Substitutions in an antibody Fv modelled against pyocin activator protein PrtN

The starting design is an antibody Fv that straddles a helix and the following loop of PrtN, a pyocin activator protein from Gammaproteobacteria. All structures and binding changes described here are computational predictions, not observations.

Target: MTGRTARNTNNLLSTKAMLAGMFGMKPCIPLDEIATEFLDISIKTAQRKARLNELPFPTFRLGISQKSPWYVNLDDLAIYIDERSSSARKAWQRAMI

Starting design: VH: QVQLVQSGAEVKKPGASVKVSCKAFGYTFTDYFIHWVRQAPGQGLEWVGWIDAEYGETRYAQKFQGRVTMTRDTSISTAYMELSRLRSDDTAVYYCARSLSGNPLGIASWGQGTMVTVSS VL: DIQMTQSPSSVSASVGDRVTIACQASQYIFFELNWYQQRPGKAPQLLIYKASSLHSGVPSRFSGSGSGTDFTLTINSLQPEDFATYYCQQNYLGILTFGGGTKLEIK

Structure prediction before any mutation:
Amino acid sequence: MTGRTARNTNNLLSTKAMLAGMFGMKPCIPLDEIATEFLDISIKTAQRKARLNELPFPTFRLGISQKSPWYVNLDDLAIYIDERSSSARKAWQRAMI
Amino acid sequence: QVQLVQSGAEVKKPGASVKVSCKAFGYTFTDYFIHWVRQAPGQGLEWVGWIDAEYGETRYAQKFQGRVTMTRDTSISTAYMELSRLRSDDTAVYYCARSLSGNPLGIASWGQGTMVTVSS
Amino acid sequence: DIQMTQSPSSVSASVGDRVTIACQASQYIFFELNWYQQRPGKAPQLLIYKASSLHSGVPSRFSGSGSGTDFTLTINSLQPEDFATYYCQQNYLGILTFGGGTKLEIK
């Protein structure tokens, strides 16, 4: 009973596996590839939010240039998805009670 | 050496406005954000907002939205914070501070602070 | 806004002690947390950024750990200059919030 409310690491592994399949088994994913589908924002908006640190997950550049593409670690994207899913499940459960 | 020099102490009446300046030295002003943080006497730190010195974009803490305006003049490497409709609980030391290199929301270099006193 | 709960609000310790200060976020913030030291009458100074990275010039007796919602600042072998107030600060989603502070006093 105790510990069952803690986040299940098997859910995170499943989400990571699905993301790896979607993005060609890369450890980091270009932000441009997820802006529309996962964030429902334009690529330019995503890039501006990355610069301002306003995305809901950590982002980084691999190069030193200000024009280098932004990336997110696959692990961090998986955590974000699982946190959003957990919040939605709680809201759904309250609506059904 | 990075240095932020703020304008002098201000005494204001409730309902007035105050504009604090922050002149930057020793670095490329447009490469960093400027944060404004206040501290009431004997109290903790409270973030007011930031300004992107390059583009002029701002974000404010919710409690100051509608009362604060942050601007900058890149030609003189100076940031400004204006707080309107002052009340007694706005009495505080107001700091400007430069962001950390490569991390715009870490705060590295702080000005000396500007005391703003609001009293009837 | 994300609330930061800092504990304890004050602590008394002796030179040479190990001190641990906790900070808890009201929601998941990854590692978007910084630690500051403020000596009496002085502006704050950055100690730790991104939860665990030591700022330039900060002594190695300072360390930060944690991620998600629970974060810790540890001071090993406390020195006389370490008696100050410590603040955590989150910066998730481009908005900053400070914790209430922890005053570290000499015993």
């Amino acid at each position: 009973m105790t510990g069952r409310t803690a986040r299940n690491t098997n859910n995170l592994l499943s989400t990571k596996a699905m993301l790896a399949g979607m993005f060609g088994m890369k450890p980091c994913i270009p932000l441009d590839e997820i802006a529309t589908e996962f964030l429902d924002i334009s690529i330019k908006t995503a890039q501006r939010k990355a610069r301002l640190n306003e995305l809901p997950f950590p982002t980084f550049r691999l190069g030193i240039s200000q024009k280098s593409p932004w990336y997110v670690n696959l692990d961090d994207l998986a955590i974000y998805i699982d946190e959003r899913s957990s919040s939605a499940r709680k809201a759904w459960q309250r609506a059904m009670i | 050496q990075v240095q932020l020099v703020q304008s002098g102490a201000e005494v204001k009446k409730p309902g007035a406005s105050v504009k604090v300046s922050c002149k930057a030295f020793g670095y490329t002003f447009t490469d960093y954000f400027i944060h404004w943080v206040r501290q009431a006497p004997g109290q903790g730190l409270e973030w007011v907002g930031w300004i992107d010195a390059e583009y002029g974009e701002t974000r404010y803490a919710q409690k100051f939205q509608g009362r604060v305006t942050m601007t900058r003049d890149t030609s003189i490497s100076t940031a400004y914070m204006e707080l309107s409709r002052l009340r007694s609980d706005d009495t505080a030391v107001y700091y400007c501070a430069r962001s950390l290199s490569g991390n715009p929301l870490g705060i590295a270099s702080w000005g000396q602070g500007t005391m703003v006193t609001v009293s009837s | 806004d994300i609330q930061m709960t800092q504990s304890p609000s004050s602590v008394s310790a002796s030179v040479g002690d190990r001190v641990t200060i906790a900070c808890q976020a009201s929601q998941y913030i990854f590692f978007e947390l910084n630690w500051y030291q403020q000596r009496p009458g002085k502006a704050p100074q950055l100690l730790i950024y991104k939860a665990s990275s030591l700022h330039s010039g900060v002594p190695s007796r300072f360390s930060g750990s944690g991620s998600g919602t629970d974060f810790t600042l540890t001071i090993n072998s406390l020195q006389p200059e370490d008696f100050a107030t410590y603040y955590c600060q989150q910066n998730y989603l481009g908005i900053l919030t400070f914790g209430g502070g922890t005053k570290l006093e000499i015993k």

Numbering is sequential along each chain. VH meets the target helix at Arg48, Arg51 and Leu52. VL follows the target loop from Asn53 to Pro58 and reaches another helix around Ile79. Each trial is compared with the reference, the best design so far, which is initially the starting design.

Trial 1 changes VH arginine 59 to leucine and VL glutamate 32 to arginine. VH Arg59 forms a salt bridge with target Glu54, and VL Glu32 hydrogen-bonds to target Asn53. Is the variant likely to gain or lose affinity?

Result: It is predicted to lose affinity, and no reliable pose emerges. Losing either polar contact could be responsible.

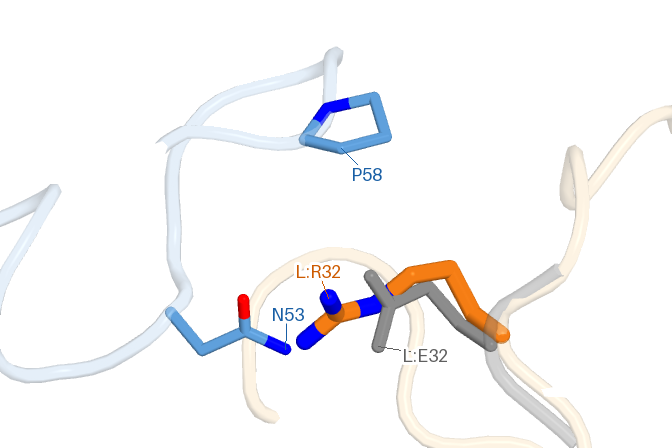
VL glutamate 32 to arginine is overlaid on the reference pose, with the old side chain gray, the new one orange, and target Asn53 and Pro58 blue. Dashes in these pictures mark polar contacts in a single prediction; the text goes by what most predictions agree on, which may be fewer bonds.

Trial 2 changes only VH arginine 59 to tyrosine. Besides pairing with target Glu54, the arginine lies near the like charge of target Arg48. Can this substitution be regarded as beneficial?

Result: No, it is predicted to be detrimental, and the Fv's placement becomes uncertain. The salt bridge probably outweighs any repulsion.

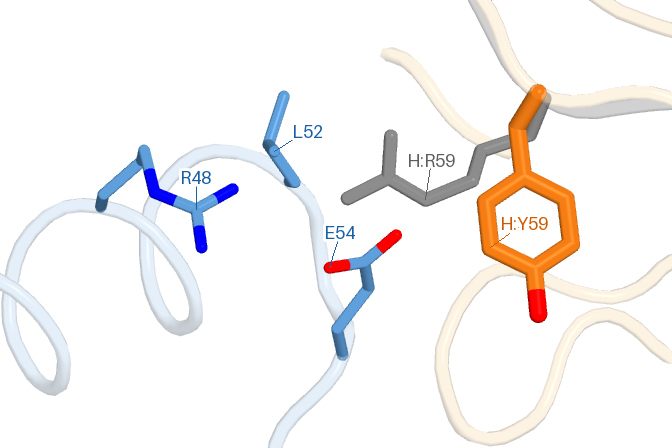
VH arginine 59 to tyrosine is overlaid on the reference pose beside target Arg48, Leu52 and Glu54.

Trial 3 changes VL phenylalanine 31 to valine and VL leucine 93 to aspartate. The old residues rest on target Pro58 and Pro56, respectively. How would the interaction change?

Result: It is expected to weaken, with no dependable pose. A short, charged side chain may suit the nonpolar proline ring poorly, though the two substitutions cannot be judged separately.

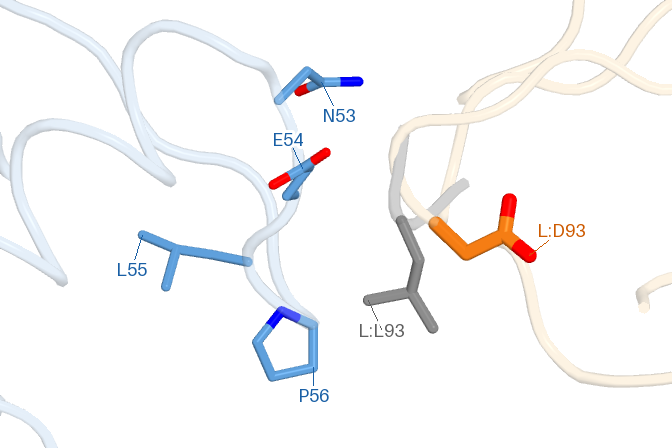
VL leucine 93 to aspartate is overlaid on the reference pose beside target Asn53 through Pro56.

Trial 4 changes VH proline 104 to isoleucine and VL tyrosine 92 to glutamate. The proline grazes target Arg51, while the tyrosine lies against target Pro56 and hydrogen-bonds to its backbone. Is affinity likely to rise or fall?

Result: Predicted affinity falls, and the pose is unresolved. Losing the tyrosine's packing and hydrogen bond is a plausible cause, but replacing proline could also reshape CDR-H3.

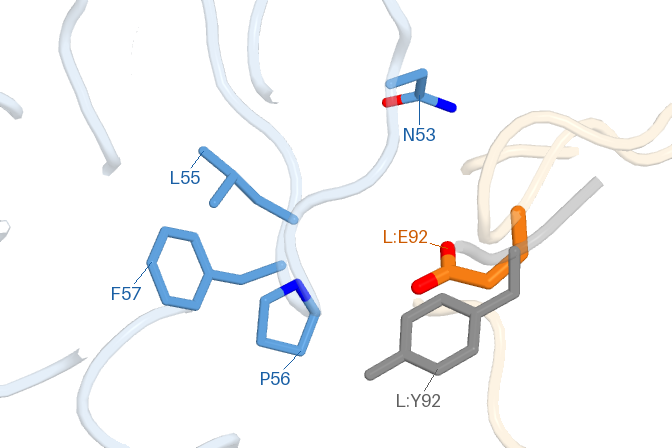
VL tyrosine 92 to glutamate appears with target Asn53, Leu55, Pro56 and Phe57.

Trial 5 changes VL leucine 93 to methionine, where CDR-L3 meets target Pro56. Does this benefit engagement of the target?

Result: Yes, it is predicted to be beneficial, and the variant becomes the reference. VL Met93 keeps the contact with target Pro56 and also reaches target Glu54. Its flexible, unbranched chain probably follows the loop better.

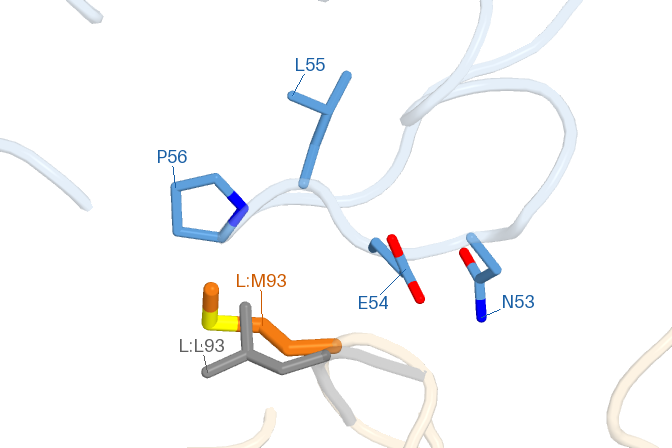
VL leucine 93 to methionine is shown against target Asn53 through Pro56.

Trial 6 changes VL glutamate 32 to methionine and VL methionine 93 to glutamate. VL Glu32 hydrogen-bonds to target Asn53, and VL Met93 touches target Glu54 and Pro56. How would this exchange affect the interaction?

Result: Predicted binding stays about the same, so the reference stands. VL Met32 trades the hydrogen bond for contact with target Pro58, VL Glu93 retains target Pro56, and VH Pro104 now meets target Leu52. Gains and losses may cancel.

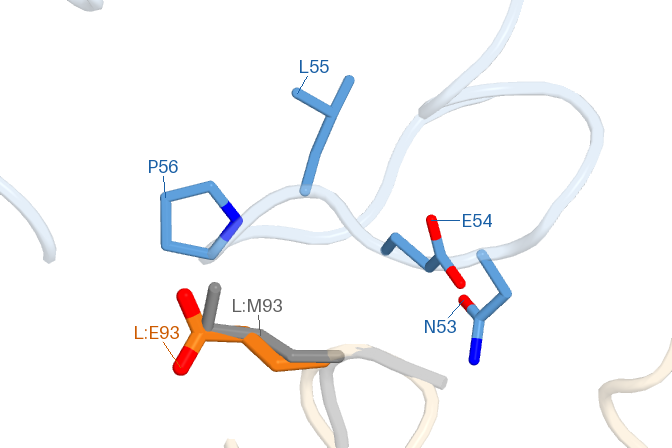
VL methionine 93 to glutamate is drawn beside target Asn53 through Pro56.

Trial 7 changes VH asparagine 103 to glutamine, at a CDR-H3 position with no lasting target contact. Is the variant likely to gain or lose affinity?

Result: Likely neither; predicted affinity holds, and the substitution is not kept. Glutamine also finds no stable partner, which may be why its extra length matters little here.

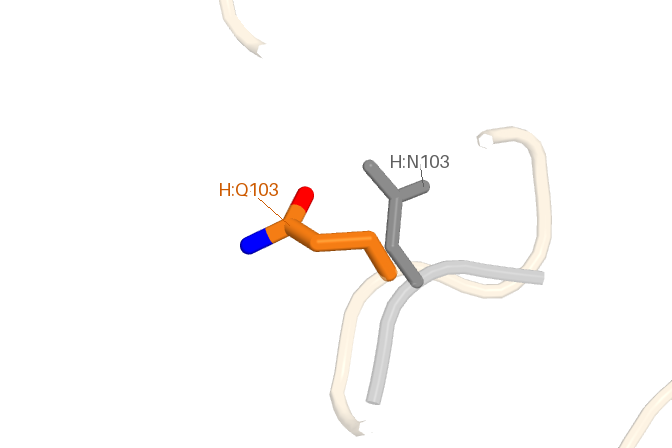
VH asparagine 103 to glutamine is shown with no target residue near enough to draw.

Trial 8 changes VH tyrosine 55 to glutamate. This CDR-H2 tyrosine leans against target Arg51. Can the substitution be considered helpful?

Result: No, it is predicted to be strongly detrimental, leaving no trustworthy pose. Glutamate can pair with arginine, but VH Asp52 already does so. The substitution probably sacrifices a useful aromatic surface while crowding more negative charge into an acidic loop.

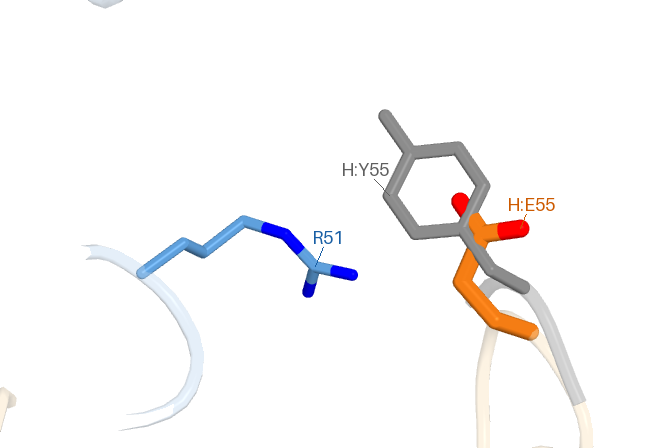
VH tyrosine 55 to glutamate appears beside target Arg51.

Trial 9 changes VL glycine 94 to arginine. The glycine's backbone hydrogen-bonds to the backbone of target Asn53. What would happen to the interaction?

Result: It is expected to weaken greatly, and the Fv cannot be placed reliably. Such a close backbone approach may depend on glycine's small size and conformational freedom.

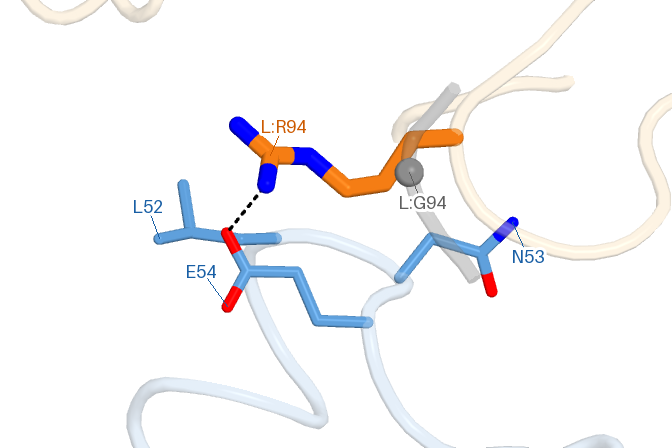
VL glycine 94 to arginine is shown with target Leu52, Asn53 and Glu54.

Trial 10 changes VL phenylalanine 31 to asparagine, replacing a CDR-L1 ring that sits on target Pro58. Is affinity likely to rise or fall?

Result: Predicted affinity rises, and VL Asn31 joins VL Met93 in the reference. The asparagine only brushes target Pro58, while VL Glu32 now lies against that proline and VL Tyr28 loses contact with target Glu83. Removing the ring may let the neighboring glutamate settle closer. Valine also removed it in trial 3, but the accompanying aspartate could have masked any benefit.

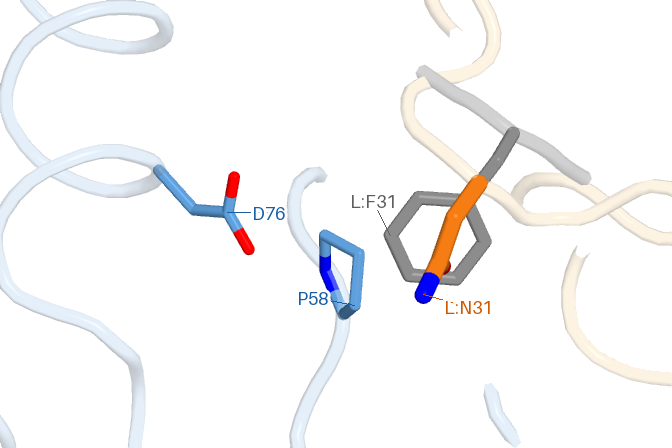
VL phenylalanine 31 to asparagine is drawn with target Pro58 and Asp76.

Trial 11 changes VH asparagine 103 to glutamine and VL asparagine 91 to glycine. In this reference, VH Asn103 skims target Arg51 and Trp70, and the backbone of VL Asn91 hydrogen-bonds to target Asn53. Is the pair beneficial?

Result: No, it is predicted to be detrimental. VL Gly91 preserves the hydrogen bond, and VH Gln103 makes no persistent contact. VH Glu57 gains contact with target Leu52, but VL Glu32 leaves target Pro58. Glycine may loosen CDR-L3, although its effect is not isolated.

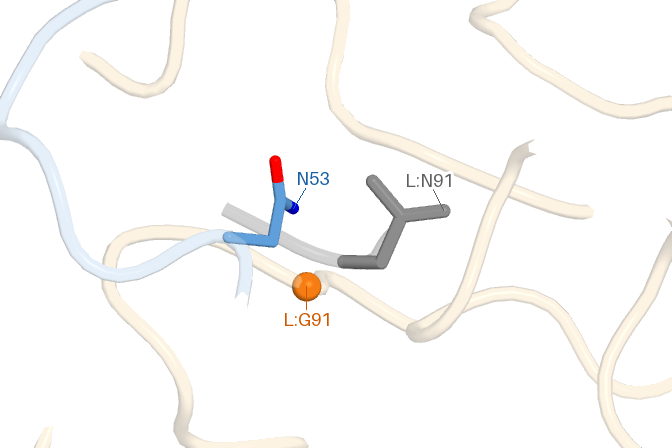
VL asparagine 91 to glycine appears next to target Asn53.

Trial 12 changes VL methionine 93 to phenylalanine. The methionine currently lies along target Leu55 and Pro56. How would the interaction change?

Result: It is predicted to weaken sharply. VL Phe93 keeps those contacts and adds target Glu54, while VH Glu57 meets target Leu52, so the contacts alone do not explain the loss. A rigid ring may fit awkwardly where a flexible chain can adapt.

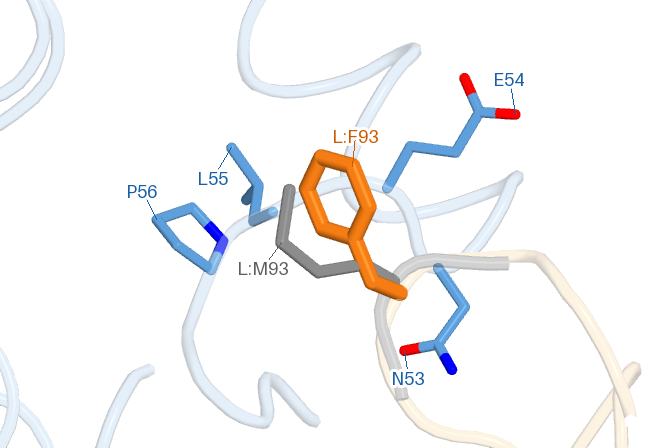
VL methionine 93 to phenylalanine is shown against target Asn53 through Pro56.

Trial 13 changes VL glutamate 32 to tyrosine. The glutamate hydrogen-bonds to target Asn53 and rests on target Pro58. Is the variant likely to gain or lose affinity?

Result: It is expected to lose affinity. VL Tyr32 retains both interactions and also presses against target Asn53, and VL Tyr28 regains target Glu83. No lost contact accounts for this outcome; the added bulk or missing charge may be responsible.

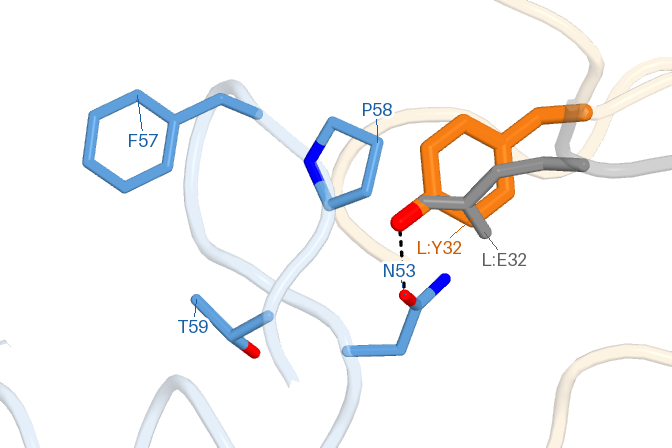
VL glutamate 32 to tyrosine is drawn with target Asn53, Phe57, Pro58 and Thr59.

Trial 14 changes VH tyrosine 55 to asparagine, putting a small, neutral amide in place of the ring against target Arg51. Does this benefit engagement?

Result: No, it is predicted to be detrimental. VH Asn55 hardly reaches the arginine. Together with trial 8, this suggests that the ring's broad surface matters and that adding negative charge compounds its loss.

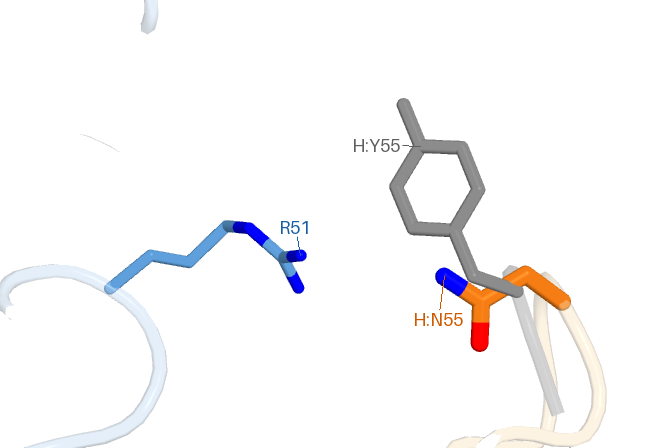
VH tyrosine 55 to asparagine appears beside target Arg51.

Trial 15 changes VH serine 101 to glycine and VH asparagine 103 to glutamine. The serine has no regular target partner, and the asparagine lightly touches target Arg51 and Trp70. How would the pair affect the interaction?

Result: The pair is predicted to strengthen it, and both substitutions enter the reference. VH Gly101 makes no lasting contact, but VH Gln103 nestles against target Arg51 and Trp70 and hydrogen-bonds to target Thr59 and the backbone of target Ala50. Since glutamine lacks these contacts in trials 7 and 11, glycine may let CDR-H3 bend to deliver it. The glycine is untested alone, so credit belongs to the pair.

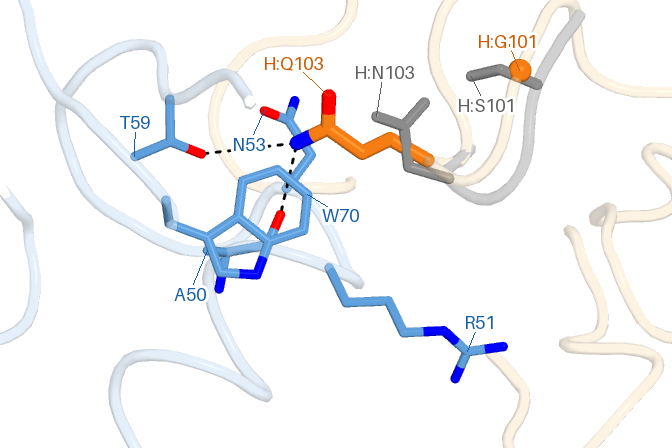
VH serine 101 to glycine and VH asparagine 103 to glutamine are shown with target Ala50, Arg51, Asn53, Thr59 and Trp70.

Trial 16 changes VH phenylalanine 33 to aspartate and VL phenylalanine 30 to tryptophan. VH Phe33 covers target Leu52, while VL Phe30 sits among target Phe57, Pro58, Asp76 and Ile79. Is affinity likely to rise or fall?

Result: Predicted affinity falls steeply. VH Asp33 has no stable contact, and VL Trp30 loses target Phe57 while keeping the others, although VL Met93 gains target Glu54. Removing nonpolar cover from the leucine and enlarging a well-seated ring could each contribute.

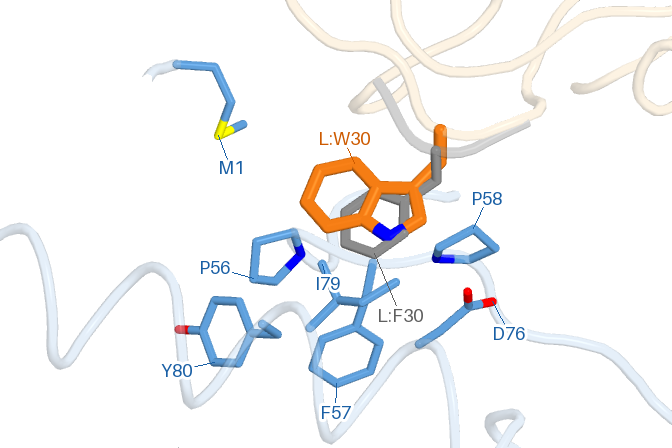
VL phenylalanine 30 to tryptophan is drawn among target residues including Phe57, Pro58, Asp76, Ile79 and Tyr80.

The best design overall is that of trial 15, carrying VH Gly101, VH Gln103, VL Asn31 and VL Met93. Its predicted binding is far better than the starting design's, and its interface is modelled with moderate confidence.

Final design: VH: QVQLVQSGAEVKKPGASVKVSCKAFGYTFTDYFIHWVRQAPGQGLEWVGWIDAEYGETRYAQKFQGRVTMTRDTSISTAYMELSRLRSDDTAVYYCARSLGGQPLGIASWGQGTMVTVSS VL: DIQMTQSPSSVSASVGDRVTIACQASQYIFNELNWYQQRPGKAPQLLIYKASSLHSGVPSRFSGSGSGTDFTLTINSLQPEDFATYYCQQNYMGILTFGGGTKLEIK

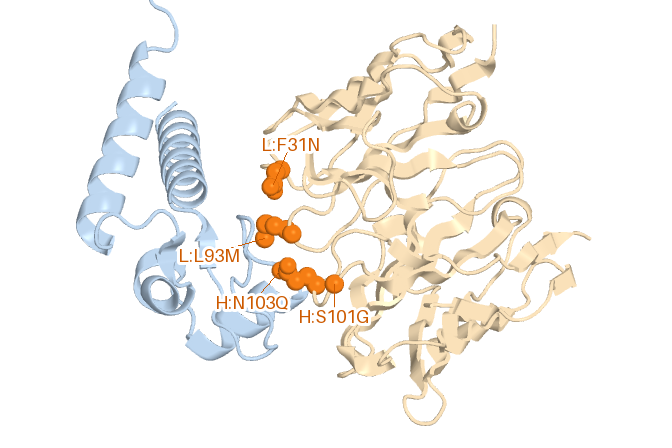
The final complex shows the target in pale blue and the binder in pale orange, with side chains that differ from the start as orange spheres.

Along the target helix, the predictions favor aromatic cover bordered by salt bridges. VH Phe33 and Trp50 lie on target Leu52, and VH Tyr55 lies on target Arg51. VH Asp52 and VH Glu54 pair with that arginine, VH Glu57 with target Arg48, and VH Arg59 with target Glu54. In CDR-H3, the favored combination is a flexible VH Gly101 with the long amide of VH Gln103, which reaches target Ala50, Thr59 and Trp70.

Along the target loop, the favored design surrounds Asn53 with hydrogen bonds from VL Glu32 and the backbones of VL Asn91 and Gly94. It keeps the rings of VL Phe30 and Tyr92 against the target's prolines, with a small polar residue at VL 31 and flexible methionine at VL 93. The predictions argue against replacing VH Tyr55 with smaller polar residues, giving up the VH Arg59 salt bridge, or placing bulky side chains at VL 32, 93 or 94, even when they add contacts.